# Substitutions in a minibinder against a Bacillales transcriptional regulator

The target is a predicted transcriptional regulator of pyridoxine metabolism from Bacillales.

Target sequence: MEIIPKLDDRLNEPLYLQLYAYFKREIELAGLPEQTRLPSIRYLADQLALSKTTVQMAYQQLLAEGYLESRPRSGYFVAKWITRS

Starting binder, the first template: MDLEAAAERFRALVARALSSERLSLEALREILEALKGFRGDEELARRLIRELRRGMVRHFYERRRRRGRMSAEEEEEILRHFAVAEEFSDEFFQ

All structures and binding effects here are computed predictions, not laboratory measurements.

## E75R

What happens when E75R reverses a charge on the binder's helix 4? Predicted affinity falls sharply. E75 rests against the target's K52 and T53 and hydrogen-bonds to the K52 backbone, whereas the variant cannot be placed reliably. Arginine beside that lysine probably brings repulsion, and the template keeps E75.

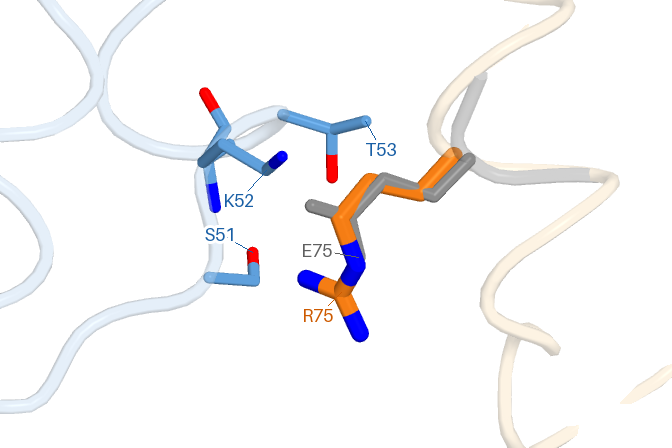
E75R overlaid on the template's pose near target S51, K52 and T53, with the old side chain gray, the new orange and target residues blue. Each close-up shows one of several predicted models, with close polar atoms joined by dashes; the description keeps to bonds found in a majority of the models.

## R54Q and D90V

How does the binder respond when R54Q and D90V each remove a charge? The result is a predicted loss, so neither is kept. On helix 3, R54 lies against target A64, while Q54 only grazes that area. On helix 4, V90 meets target P72 as aspartate does. Binder R53 also leaves target L63, and either substitution could be responsible.

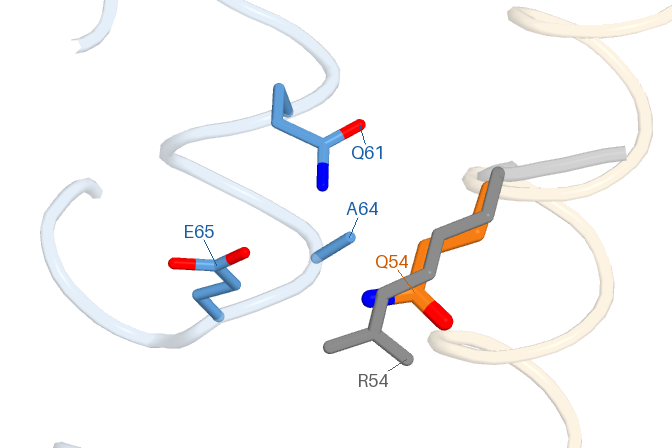
R54Q beside target Q61, A64 and E65.

## R53K

What does R53K, which preserves the charge, do on helix 3? It brings a large predicted loss and is discarded. R53 hydrogen-bonds to target Q60 and lies along L63 and A64; with lysine, no dependable binding arrangement emerges. Arginine's reach and flat, hydrogen-bonding tip seem to matter beyond its charge.

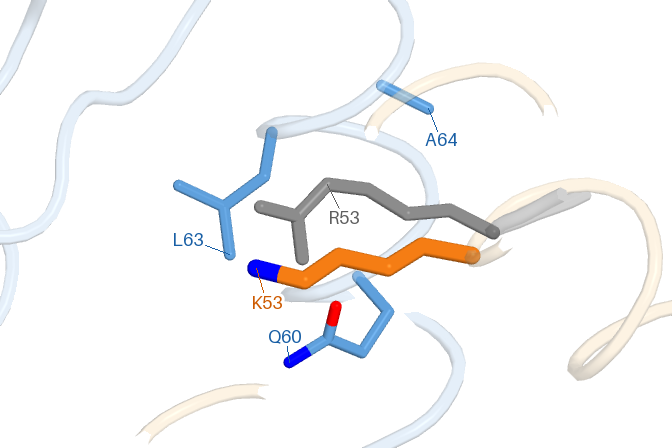
R53K near target Q60, L63 and A64.

## R53V

And what of R53V, a small hydrophobic replacement? Predicted affinity falls, so R53 stays. Valine still touches target Q60 and A64, but cannot form the hydrogen bond and no longer reaches L63. This again suggests a need for arginine's shape.

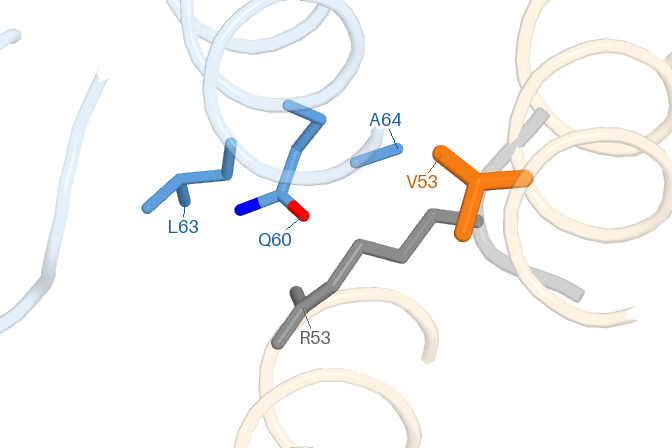
R53V near target Q60, L63 and A64.

## D90Y

What follows when D90Y puts a ring near the end of helix 4? A large predicted gain makes this variant the template. Aspartate touches only target P72, while tyrosine spans R71 and P72, whose side chains offer good surfaces for an aromatic ring. Binder E86 also gains hydrogen bonds to target Q56 and S70, which may contribute.

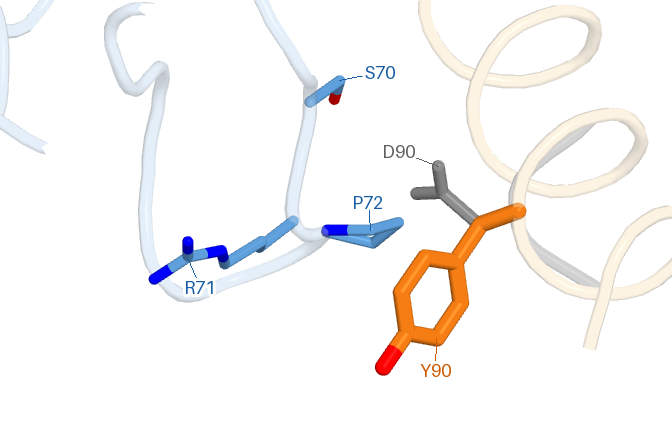
D90Y alongside target S70, R71 and P72.

## R54Y and E76K

How do R54Y and E76K fare together? Predicted affinity holds about level, and the template stands. Y54 keeps arginine's contact with target A64, adds Q61 and hydrogen-bonds to E65. K76 gives up glutamate's salt bridge to target K52. The effects may cancel, or both may be small.

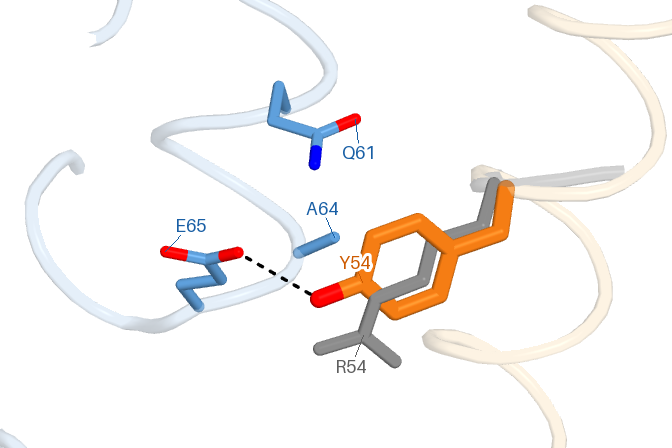
R54Y beside target Q61, A64 and E65.

## R50G

What if R50G removes a side chain from helix 3? Predicted affinity rises, and G50 joins the template. Arginine presses against target A64, which glycine hardly reaches, and binder R54 now meets target Q61. Less bulk may let the helix settle, although binder E87 loses a salt bridge to target R73 and the contacts do not fully explain the gain.

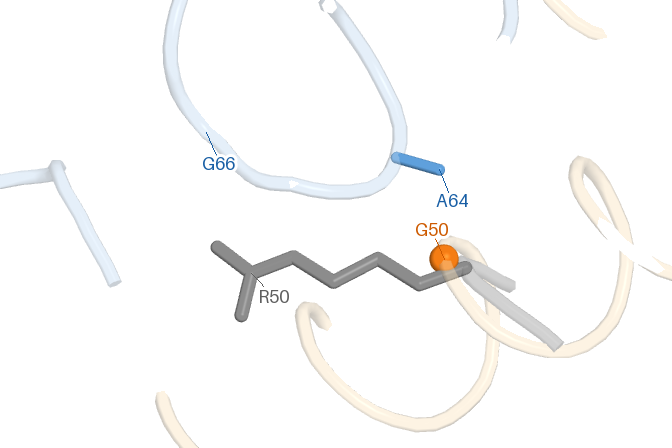
R50G near target A64 and G66.

## R67K

Does R67K, further along helix 3, make a difference? The prediction is essentially unchanged, so R67 remains. Neither side chain holds a lasting contact with the target, which probably explains the tolerance.

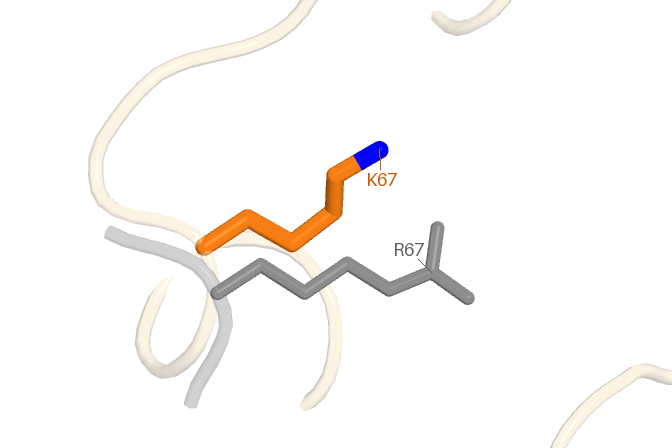
R67K, with no target residue close enough to draw.

## G50R and E87D

What comes of restoring arginine with G50R while shortening an acid with E87D? The pair gives a predicted loss and is set aside. R50 returns to target A64, and binder R54 loses target Q61, mirroring the earlier change. D87 also draws back from target P72, so arginine cannot take all the blame with certainty.

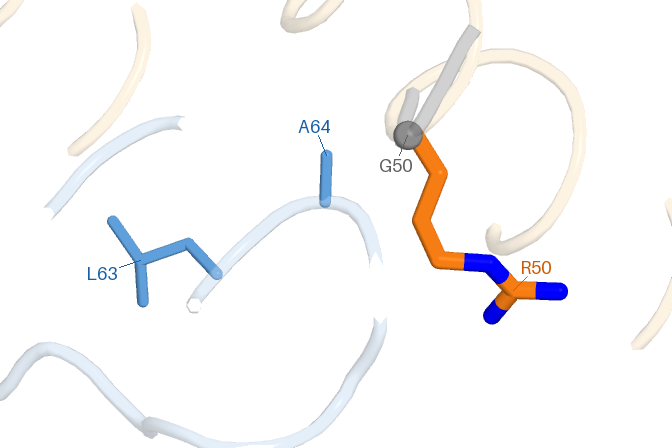
G50R next to target L63 and A64.

## Y90E

How does Y90E, an acid in place of the ring, compare? Predicted affinity falls, and Y90 is retained. Glutamate still touches target R71 and P72 and adds a hydrogen bond to S70, but binder E86 loses its own bond to that serine. The ring's broad face appears more useful than this exchange.

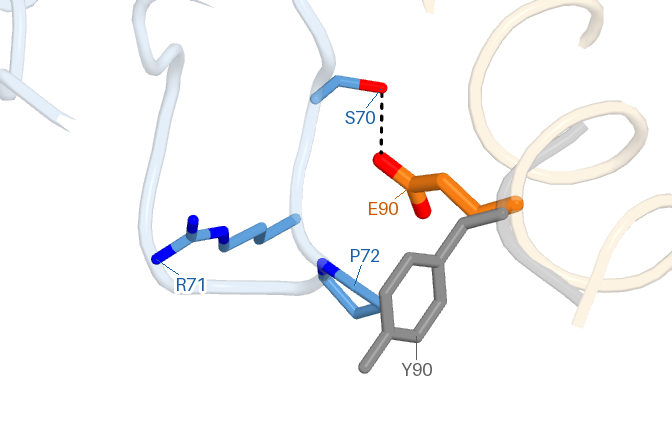
Y90E alongside target S70, R71 and P72.

## A83S

What does the hydroxyl added by A83S do on helix 4? It leaves predicted affinity about where it is. Neither alanine nor serine engages the target consistently here, and the template keeps A83.

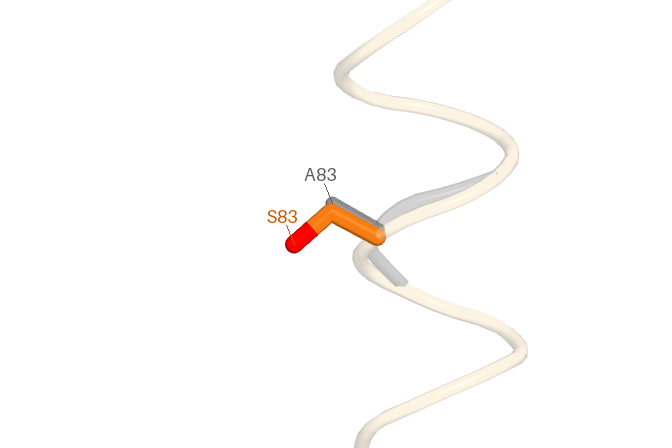
A83S, with no target residue within drawing distance.

## I78L and F82Y

Where do the conservative substitutions I78L and F82Y lead? They produce a large predicted loss, and both are dropped. I78 sits against target T53, which leucine only brushes, and binder E75 loses its packing against target K52. Y82 meets target Q56 and Q60 just as phenylalanine does. Altered branching or a poorly accommodated hydroxyl could be the cause.

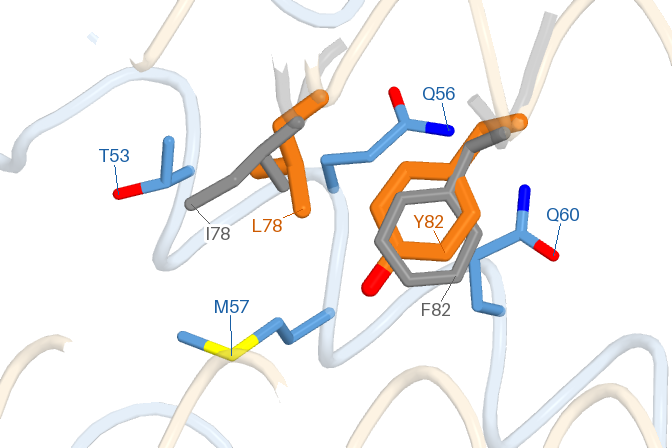
F82Y and I78L with target T53, Q56, M57 and Q60.

## E91D

Does shortening the binder's next residue after Y90, through E91D, matter? There is no appreciable predicted change, so E91 stays. Despite lying beside an interface position, neither acid makes a persistent contact with the target.

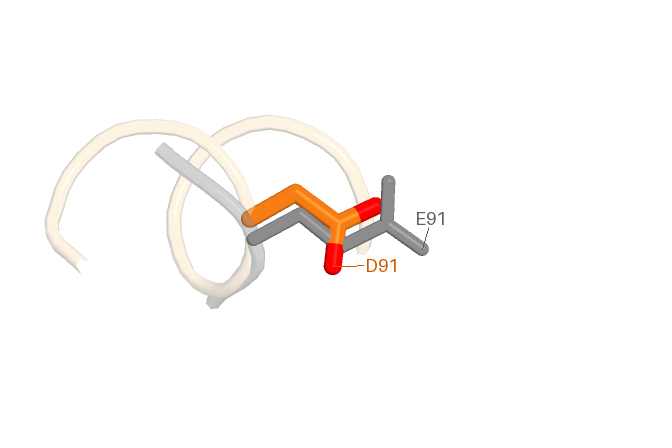
E91D, with no target residue near enough to show.

## E75K and Y90R

What happens when E75K and Y90R make helix 4 more positive? Predicted affinity falls steeply, leaving the template as it is. E75 lies against target K52 and T53, and Y90 against target R71 and P72, but the variant finds no convincing placement. Each new charge would neighbor a positive target residue, so repulsion is plausible at either site.

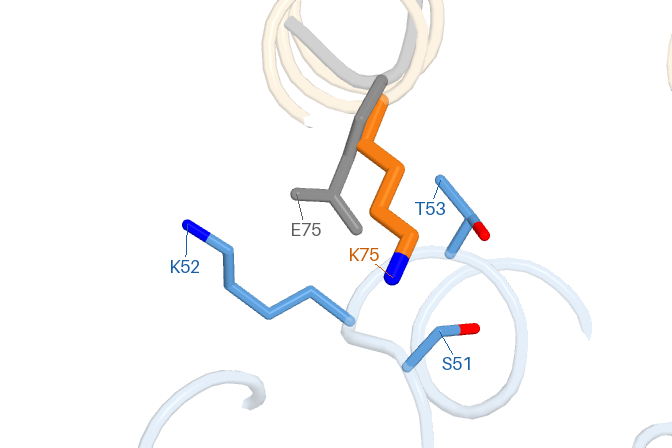
E75K overlaid on the template's pose near target S51, K52 and T53.

## R64E and E86D

How does a charge reversal, R64E, combine with a shorter acid, E86D? The outcome is a predicted gain, and both enter the template. R64 hydrogen-bonds to target T53, whereas E64 merely skims S51, T53 and M57. D86 keeps the hydrogen bonds to target Q60 and Y76 but loses those to Q56 and S70. These sparser contacts do not explain the gain, and neither substitution can be credited alone.

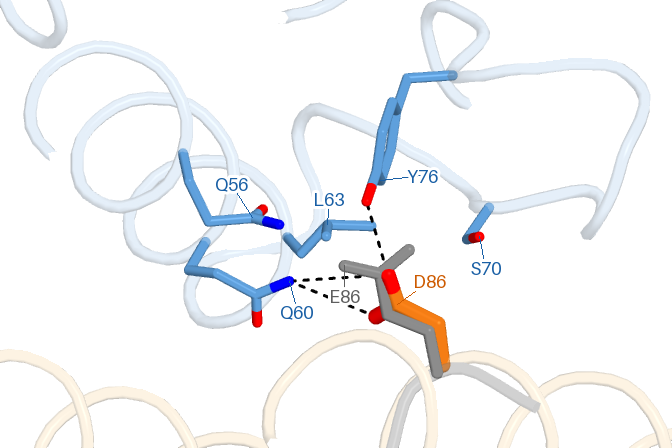
E86D among target Q56, Q60, L63, S70 and Y76.

## E64R and Y90R

What do the arginines of E64R and Y90R bring? A predicted loss follows, so the template keeps E64 and Y90. R64 finds no stable partner where glutamate lightly touches the target. R90 covers target R71 and P72 like tyrosine, but binder E87 slips off P72. Positive charge beside target R71 may be unfavorable, though the pair does not isolate it.

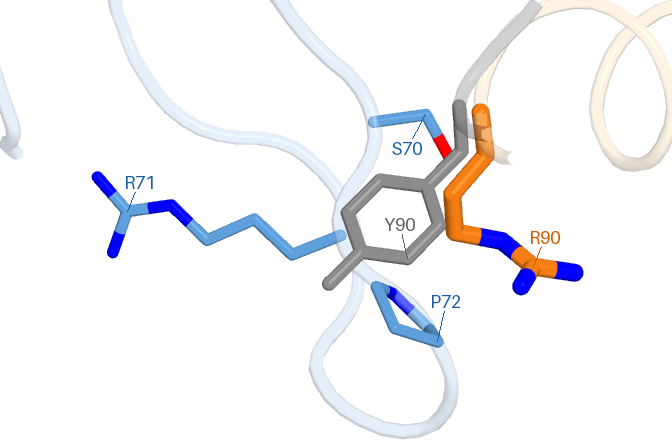
Y90R alongside target S70, R71 and P72.

## F82Q

What if F82Q sets a polar side chain opposite the target's glutamines? Predicted affinity falls, and F82 stays. Q82 retains contact with target Q56 and Q60 and adds hydrogen bonds to Q56 and Y76. However, binder D86 loses its bond to target Q60, and binder I78 leaves target T53. Phenylalanine's nonpolar ring may position its neighbors better.

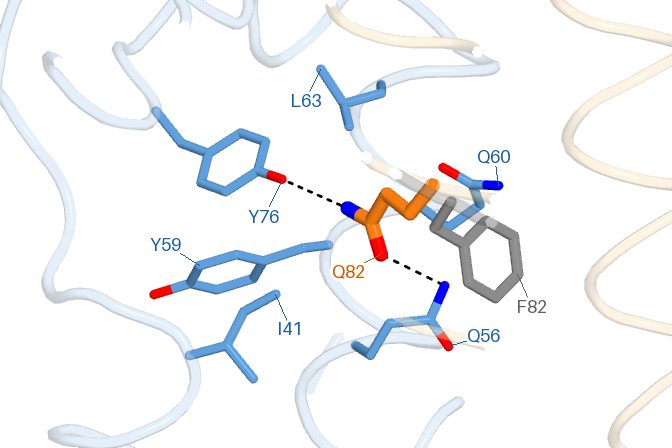
F82Q among target I41, Q56, Y59, Q60, L63 and Y76.

## Y61M and D86T

How does the interface respond to Y61M on helix 3 with D86T on helix 4? The predicted loss is large, and neither is adopted. M61 keeps tyrosine's contacts with target Y16 and M57 but misses P14. T86 loses aspartate's hydrogen bonds to target Q60 and Y76. Both changes could plausibly contribute.

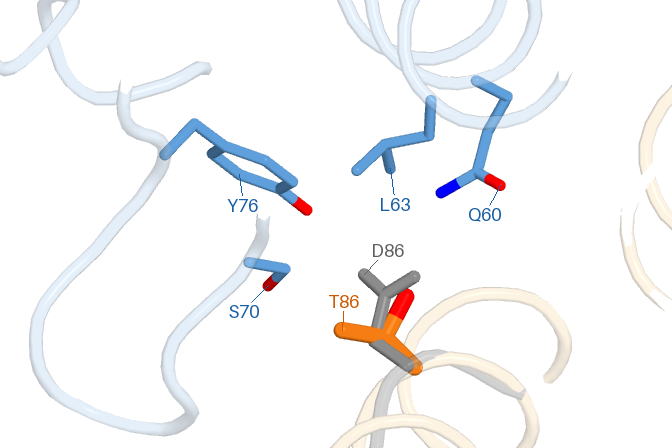
D86T near target Q60, L63, S70 and Y76.

## The resulting design

The best design carries R50G, R64E, E86D and D90Y, with a large predicted gain over the start and a confidently modelled interface.

Final sequence: MDLEAAAERFRALVARALSSERLSLEALREILEALKGFRGDEELARRLIGELRRGMVRHFYERERRRGRMSAEEEEEILRHFAVADEFSYEFFQ

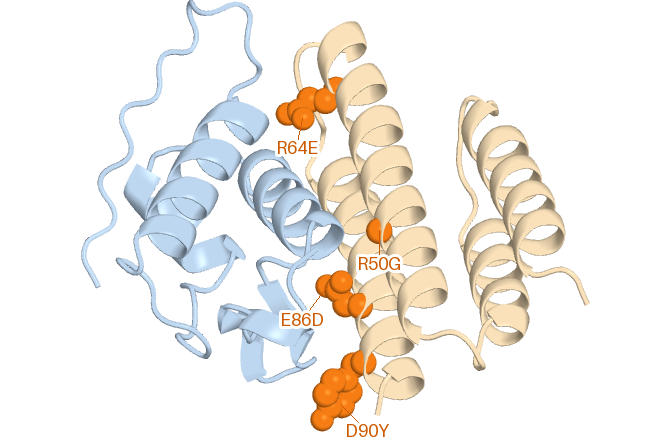
The whole final complex, with the target pale blue, the binder pale orange and side chains that differ from the start as orange spheres.

## What this target wants from a binder

On the binder's helix 3, the predictions favor arginine at 53, hydrogen-bonded to target Q60 and lying across L63 and A64. They prefer glycine to arginine at 50. Binder V57 and Y61 supply hydrophobic surface against target Y16 and M57, although V57 is never varied and Y61 changes only in a pair.

On helix 4, they favor an acid at 75 beside target K52, phenylalanine at 82 against target Q56 and Q60, and tyrosine at 90 over target R71 and P72, the clearest single gain. Aspartate at 86, bonded to target Q60 and Y76, is favored in combination with binder E64. Isoleucine at 78 against target T53 looks worth keeping, also on paired evidence.

The predictions argue against positive charge at binder position 75, and probably at 90, and against trading the rings at 82 or 90 for flexible polar side chains, even when new hydrogen bonds appear. Conservative substitutions change little at the noncontacting positions 67, 83 and 91, but within the interface even R53K can carry a large predicted cost.